Tuning a nanobody against a SiaC family protein

The target is a SiaC family regulatory phosphoprotein domain-containing protein from Alphaproteobacteria, possibly just one domain of it. Every structure and binding outcome here is a computer prediction, and nothing has been measured.

Target sequence: MTTIFSSCGPPSDCWDVMEIISKKSNRMPGVSHDVEAGLVTINGEAYPEDVTASFEPIIESLSEILAGPEARPVEIRFELQYFNSGSSRKILEIIRLIETAPVAHKVSWVADPEDDEMIDHGNRFSRAVPDLAFAIVEEEL

Starting nanobody: EVQLVESGGGLVQAGESLRLSCAASGSLSEFIGMGWYRQPPGKQREGVAAITSNGVKLYAESVKGRFAISKANAKNTVYLQMNSLRPEDTAVYYCKVIDLFNSYWGQGTQVTVSS

The two are predicted to dock like this:
């Protein structure tokens, strides 16, 4: 695990700690963990050829974060611009995993307010996990 | 439809151990997560421990180091080993399993820890 100060510009200029869990690629979102803020961000697009194999590292890494020694609440923030139907099922699996954790975490689903389809996805996921704090958050320009 | 049957509850003294079992009517390998919740007298139900399908174990802070969750896929059973029990662990303990779309709950088993 490499610690990178990427959210503030070049790593040498940033004092905040951000851990890159999975690198963003052209078929898979990136996953980063701001340990001090208690924030996990899943950012990008998801349309891998092998959905199960591609999501396995993300699910394992998130599980380890949720199992961390401090066992404190974390916000999991989804900033997805696109995902295919196979990825939709894995995203729901992740959200259901967060719901089952003994610690009460929360999910933020970030969507462009003009992207009706992405907002509809967020609403469907929210209804699937009624015991989880789940918010649809409008993307800021 | 999945059915869950908890067992292993009872009355024990502080410092003693109990092992809870939760037998599922379906294959454990088909579930995303499995776990234990408890409802203390007069309080809301709270999470205790969970185990993912790939074996990652999650604990509430209050039980970490004292309780251990495990599963036996061949027996379709989830276990909760509860060591160093305290009076505040007194509760009805519920097994929960989830698949992608559904949550399933057991009927609960009483654990009472006397000082």
């Amino acid at each position: 695990m490499t610690t990178i100060f990427s959210s503030c510009g070049p790593p040498s200029d940033c004092w905040d700690v951000m851990e890159i869990i999975s690198k963003k690629s052209n078929r898979m979102p990136g996953v980063s963990h701001d340990v001090e803020a208690g924030l996990v961000t899943i950012n990008g697009e998801a349309y891998p050829e092998d959905v199960t194999a591609s999501f396995e590292p993300i699910i394992e890494s998130l599980s380890e974060i949720l199992a961390g020694p401090e066992a404190r609440p974390v916000e999991i923030r989804f900033e997805l611009q696109y995902f295919n139907s196979g990825s939709s099922r894995k995203i729901l699996e992740i959200i259901r995993l967060i719901e089952t954790a003994p610690v009460a975490h929360k999910v933020s689903w970030v969507a462009d307010p003009e992207d009706d389809e992405m907002i509809d996805h967020g609403n469907r996921f929210s209804r699937a996990v009624p015991d989880l704090a789940f918010a649809i958050v409008e993307e800021e320009l | 439809e999945v059915q869950l049957v908890e067992s292993g509850g009872g009355l024990v003294q502080a410092g003693e151990s109990l092992r809870l079992s939760c037998a599922a009517s379906g294959s454990l390998s088909e579930f995303i997560g499995m776990g234990w919740y408890r409802q203390p007298p007069g309080k809301q139900r709270e999470g205790v421990a969970a185990i993912t399908s790939n074996g990652v174990k999650l604990y509430a802070e209050s039980v970490k180091g004292r309780f251990a969750i495990s599963k036996a896929n061949a027996k379709n059973t989830v276990y909760l080993q509860m060591n160093s029990l305290r009076p505040e662990d007194t509760a009805v303990y519920y097994c929960k399993v989830i698949d992608l779309f559904n949550s399933y709950w057991g009927q609960g088993t009483q654990v009472t820890v006397s000082s």

Residues are numbered sequentially along each chain, without an antibody numbering scheme. The starting binder sits against two helical stretches of the target and their adjoining loops. Its CDR3 lies along the target's Arg89 to Thr100, making several hydrogen bonds to Arg96, while Ile32 in CDR1 rests on the target's Glu93 and Arg96. CDR2 covers the target's Ser63, Leu66, Ala67, Leu97, Ala101 and Pro102. From the framework, Tyr37 and Lys64 hydrogen bond to the target's backbone.

Each trial makes its substitutions in the best binder design so far and is compared with that design.

Problem: Would changing tyrosine 59 to phenylalanine be expected to raise or lower binding?

Solution: Raise it, most likely. This CDR2 residue only grazes the target's Ala71, Pro102 and Val103, and without its hydroxyl it still brushes the last two. Elsewhere, the binder's Glu30 gains a salt bridge to the target's Arg89, though it also nears the like-charged Glu93. The binder's Tyr37 gains a hydrogen bond to the target's Glu99 backbone, while its Asn102 loses one to Arg96. The benefit may come from this resettling, since the local contacts explain little. Phe59 is carried forward.

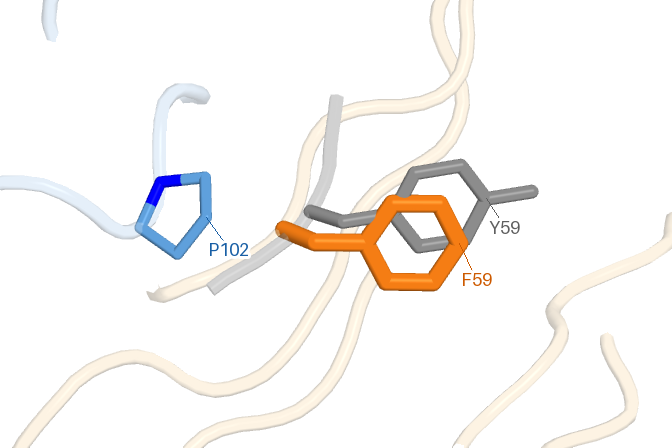
Tyrosine 59 to phenylalanine beside the target's Pro102, with the old side chain gray, the new one orange and target residues blue. Only one of the repeated predictions is pictured each time, with dashes for its possible hydrogen bonds; the text follows the consensus of the predictions, so the two can differ.

Problem: Should leucine 58 to arginine, aspartate 99 to glutamate and phenylalanine 101 to aspartate go into affinity maturation together?

Solution: No; they are predicted to undermine binding severely, and the binder has no reliable placement. Its Leu58 in CDR2 had covered the target's Leu66, Ala67, Thr100, Ala101 and Pro102. In CDR3, Phe101 had rested on the target's Arg89 and Leu92, and Asp99 had bonded to Arg96 through its backbone. Putting charges on two largely nonpolar contacts is a plausible cause, but no single substitution can be blamed.

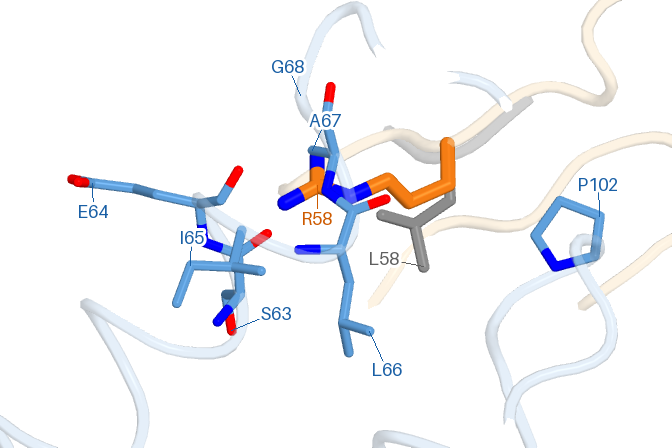
Leucine 58 to arginine, laid onto the earlier design's pose, with the target's Ser63 to Gly68 and Pro102.

Problem: Is serine 103 to glutamine an upgrade for binding?

Solution: No, it is a large predicted downgrade. This CDR3 serine hydrogen bonds to the target's Arg96 and Glu99, whereas the glutamine variant cannot be placed with confidence. Glutamine can also form hydrogen bonds, so its extra length may be the trouble.

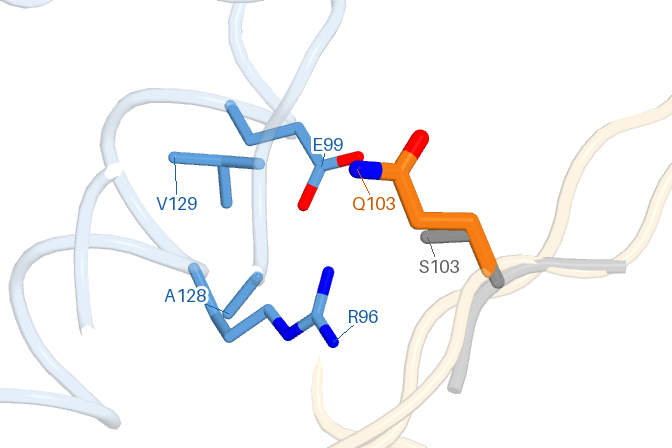
Serine 103 to glutamine, laid onto the earlier design's pose, near the target's Arg96, Glu99, Ala128 and Val129.

Problem: What happens to binding with aspartate 99 to arginine, leucine 100 to phenylalanine and serine 103 to glutamate?

Solution: It probably deteriorates sharply, and no dependable pose emerges. All three original CDR3 residues hydrogen bond to the target's Arg96, and Leu100 also nestles against its Arg89, Leu92 and Glu93. Enlarging them all may crowd the loop, though their separate effects are hidden.

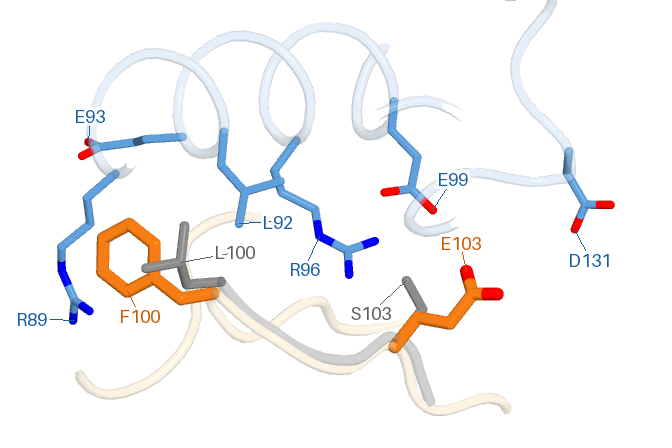
Leucine 100 to phenylalanine and serine 103 to glutamate, laid onto the earlier design's pose, with the target's Arg89, Leu92, Glu93, Arg96, Glu99 and Asp131.

Problem: Would phenylalanine 101 to lysine disrupt binding?

Solution: Yes, the prediction is a severe disruption. The phenylalanine lies against the target's Arg89 and Leu92 and bonds to Arg96 through its backbone. Lysine merely skims Arg96, and the binder's Tyr37 loses its bond to the target's Glu99. A positive charge seems a poor replacement for a nonpolar ring on a leucine flanked by arginines.

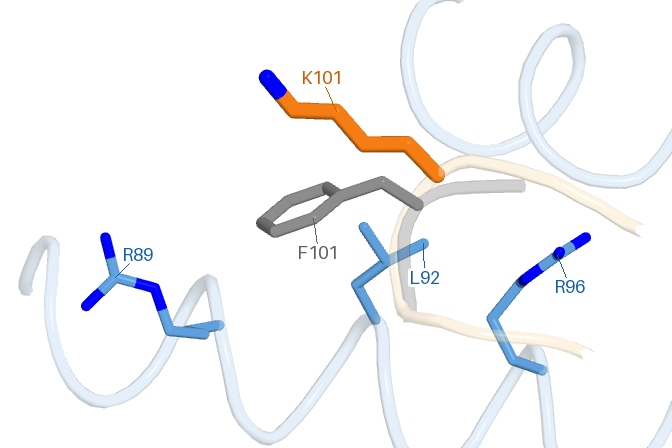
Phenylalanine 101 to lysine, with the target's Arg89, Leu92 and Arg96.

Problem: Should we expect isoleucine 98 to valine to raise or lower binding?

Solution: Raise it, most likely. Valine keeps this CDR3 position's contacts with the target's Arg96, Glu99 and Thr100, and the binder's Lys96 now settles against Glu99. Shedding a methyl group may let the loop sit more snugly. Val98 joins Phe59 in the best design so far.

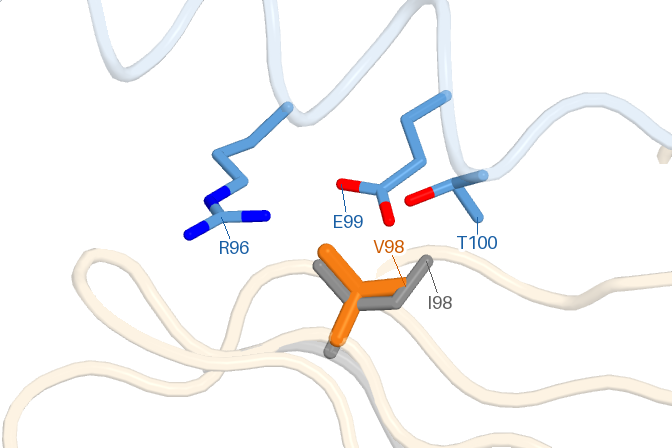
Isoleucine 98 to valine, with the target's Arg96, Glu99 and Thr100.

Problem: Does leucine 100 to phenylalanine belong in affinity maturation?

Solution: No; on its own it is predicted to weaken binding greatly. The ring keeps the leucine's contacts with the target's Arg89 and Leu92 and the backbone bond to Arg96, but loses Glu93. Next door, the binder's Phe101 comes off Arg89 and Leu92, suggesting that the new ring displaces its neighbor.

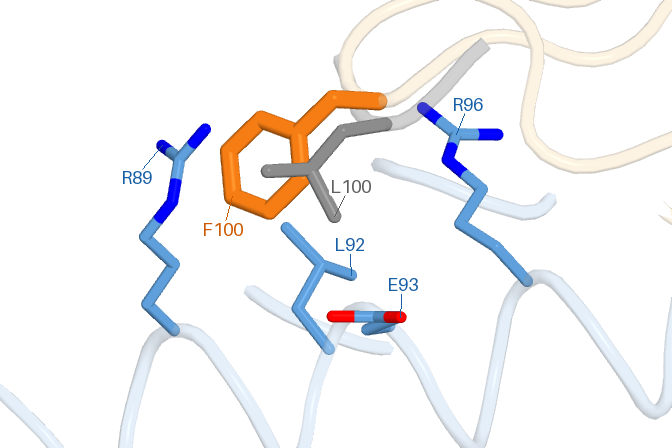
Leucine 100 to phenylalanine, with the target's Arg89, Leu92, Glu93 and Arg96.

Problem: Is glycine 33 to phenylalanine an upgrade?

Solution: No, it is a steep downgrade in predicted binding. This CDR1 glycine lies just within reach of the target's Thr100, and with phenylalanine the binder finds no convincing pose. There is probably too little room for a ring.

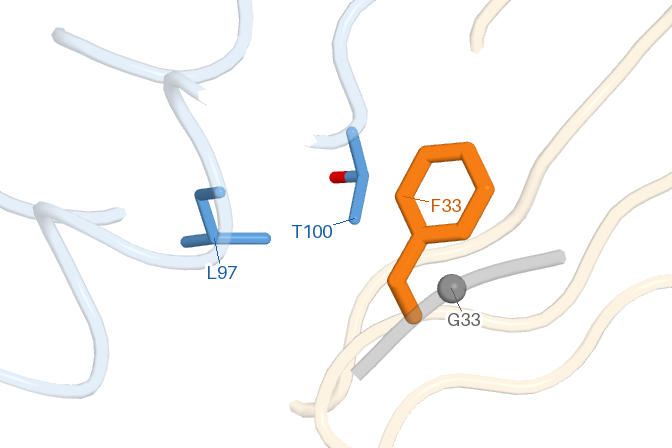
Glycine 33 to phenylalanine, with the target's Leu97 and Thr100.

Problem: How does binding respond to leucine 100 to tyrosine?

Solution: It probably falls a long way. Tyrosine retains the leucine's contacts with the target's Arg89, Leu92, Glu93 and Arg96, but the binder's Tyr37, Lys96 and Val98 all lose their hold on the target's Glu99. As with phenylalanine, a rigid ring here seems to be accommodated at the expense of other contacts.

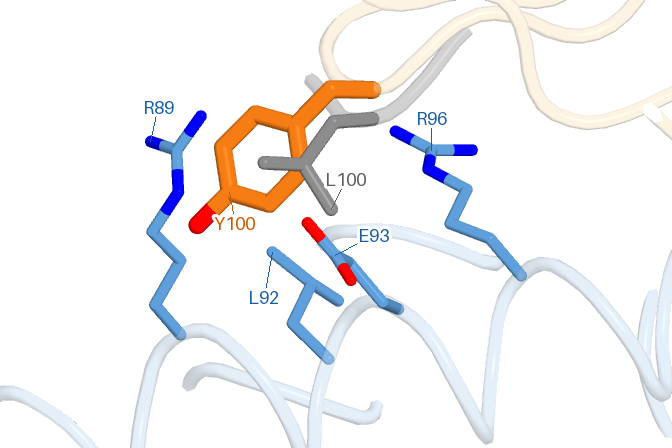
Leucine 100 to tyrosine, with the target's Arg89, Leu92, Glu93 and Arg96.

Problem: Would threonine 52 to valine, leucine 58 to methionine and aspartate 99 to serine disrupt binding?

Solution: No, together they enhance predicted binding. Each keeps its predecessor's contacts: Val52 with the target's Leu97, Met58 with its Leu66, Ala67, Ala101 and Pro102, and Ser99 with Arg96 through the backbone. The binder's Asn54 gains a hydrogen bond to the target's Ser63, while its Phe101 leaves Arg89. Valine may suit a leucine partner better than polar threonine does, and flexible methionine may mold to its patch, but the credit belongs to the set. All three are carried forward.

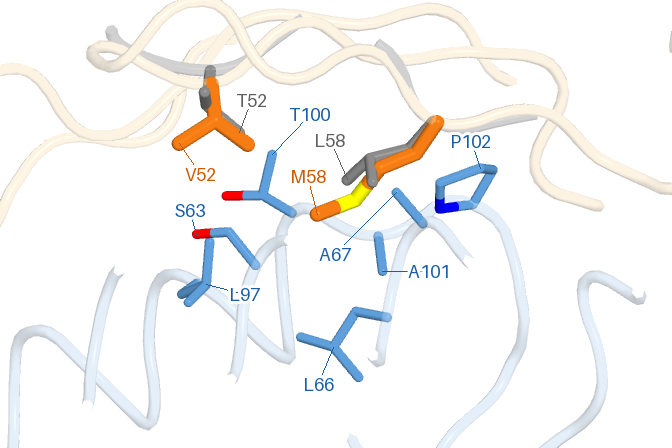
Leucine 58 to methionine and threonine 52 to valine, with the target's Ser63, Leu66, Ala67, Leu97, Thr100, Ala101 and Pro102.

Problem: Would glutamate 30 to lysine be expected to raise or lower binding?

Solution: Neither; it would likely leave binding about the same. In CDR1, the glutamate pairs with the target's Arg89 but sits near Glu93. Lysine pairs with Glu93 but sits near the target's Lys90. Either charge meets both an attraction and a repulsion, which may explain the tie. Glu30 stays.

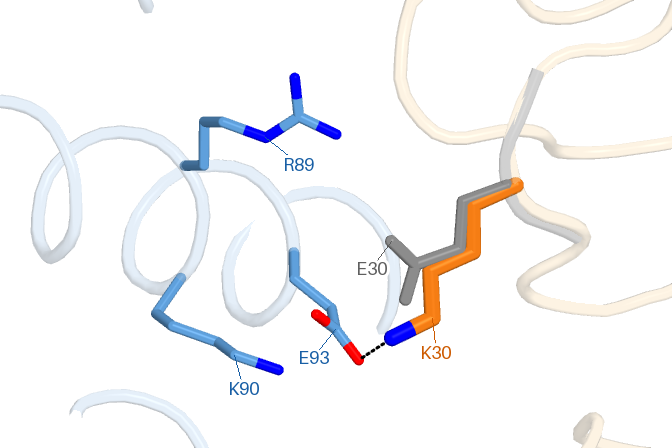
Glutamate 30 to lysine, with the target's Arg89, Lys90 and Glu93.

Problem: Should isoleucine 32 to valine go into affinity maturation?

Solution: It is optional, as predicted binding is essentially unaffected. The smaller side chain keeps the target's Arg96 and trades Glu93 for Leu97, while the binder's Phe101 regains Arg89. The exchange looks even, and Ile32 remains.

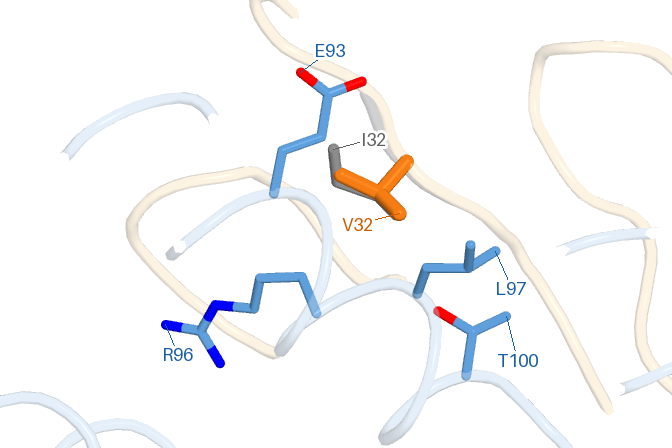
Isoleucine 32 to valine, with the target's Glu93, Arg96, Leu97 and Thr100.

Problem: Is leucine 100 to methionine an upgrade for binding?

Solution: No, it is predicted to be a sideways move. Methionine preserves the contacts with the target's Leu92, Glu93 and Arg96 and adds Arg89, while the binder's Ile32 slips off Glu93. A flexible nonpolar chain apparently fits where the rings struggle. Leu100 is retained.

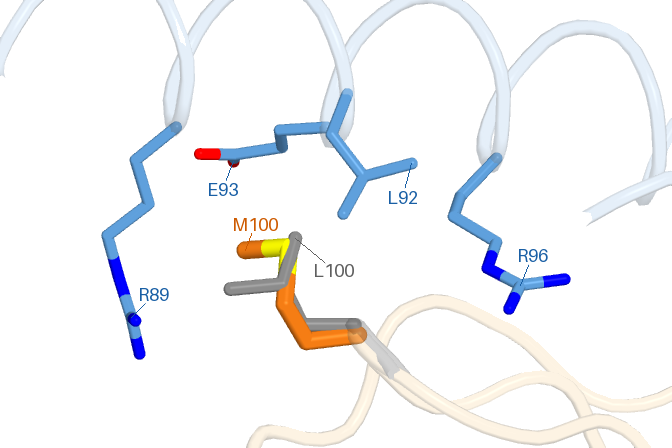
Leucine 100 to methionine, with the target's Arg89, Leu92, Glu93 and Arg96.

Problem: What happens to binding when the binder carries serine 103 to glutamate alone?

Solution: It probably deteriorates. The serine's hydrogen bonds to the target's Arg96 and Glu99 vanish, and the new negative charge lands near the target's acidic Glu99 and Asp131. The binder's Lys96 also stops resting on Glu99, and its Tyr37 loses a bond to the target's Ala101. Repulsion may contribute, but neutral glutamine fared badly too, which points to length as a shared problem.

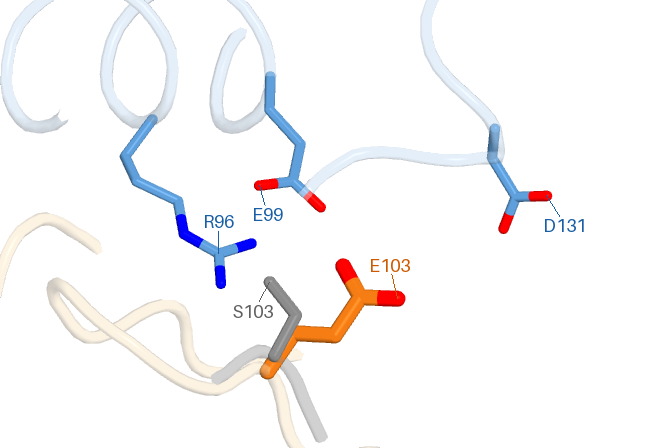
Serine 103 to glutamate, with the target's Arg96, Glu99 and Asp131.

Problem: Would isoleucine 32 to leucine, glycine 33 to leucine and asparagine 102 to leucine disrupt binding?

Solution: Yes, predicted binding drops sharply, leaving no trustworthy pose. The binder's Ile32 had rested on the target's Glu93 and Arg96, while its Gly33 and Asn102 only brushed Thr100 and Arg96, respectively. Bulk at position 33 is a suspect, given the phenylalanine result, but this trial cannot isolate it.

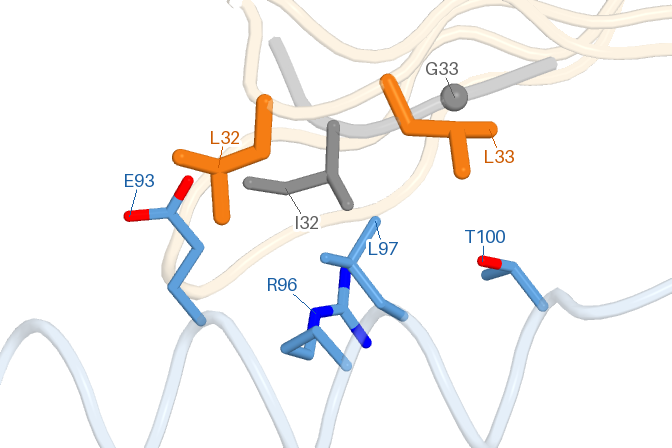
Isoleucine 32 to leucine and glycine 33 to leucine, with the target's Glu93, Arg96, Leu97 and Thr100.

Problem: Is valine 56 to isoleucine likely to raise or lower binding?

Solution: Neither; predicted binding stays about level. This CDR2 residue keeps the target's Ser63 and now reaches Glu64, and the binder's Phe101 regains Arg89. However, its Asn54 loses the hydrogen bond to Ser63, perhaps cancelling those gains. Val56 stays.

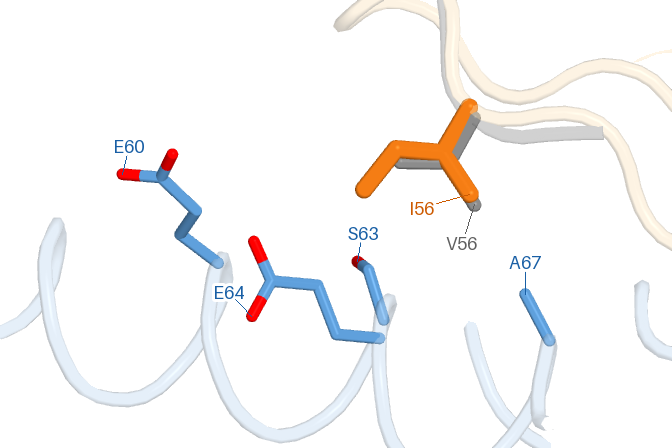
Valine 56 to isoleucine, with the target's Glu60, Ser63, Glu64 and Ala67.

The best design overall carries threonine 52 to valine, leucine 58 to methionine, tyrosine 59 to phenylalanine, isoleucine 98 to valine and aspartate 99 to serine. It is predicted to bind far better than the starting nanobody, with a confidently modelled interface.

Final sequence: EVQLVESGGGLVQAGESLRLSCAASGSLSEFIGMGWYRQPPGKQREGVAAIVSNGVKMFAESVKGRFAISKANAKNTVYLQMNSLRPEDTAVYYCKVVSLFNSYWGQGTQVTVSS

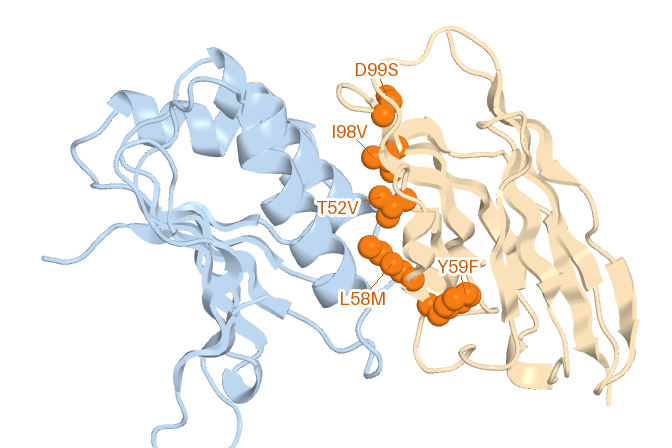
The whole final complex, with the target pale blue, the binder pale orange and the side chains that differ from the start as orange spheres.

For this target, the predictions favor a CDR3 that holds Arg96 through the backbone of binder residues 99 to 101. They favor compact valine at 98, leucine or methionine at 100, phenylalanine at 101 against the target's Leu92, and a short serine at 103 bonding to its Arg96 and Glu99. The binder's Tyr37 and Lys96 also engage Glu99, and its Lys64 holds the backbone of the target's Gly68 and Pro69.

In CDR2, the favored design has nonpolar residues: Val52 on the target's Leu97, Met58 over its Leu66, Ala67, Ala101 and Pro102, and Phe59 at the rim. There is latitude for either charge at binder position 30, and for valine or isoleucine at 32 and 56. The predictions argue against bulk at 33, aromatic rings at 100, lysine at 101, and longer side chains such as glutamine or glutamate at 103.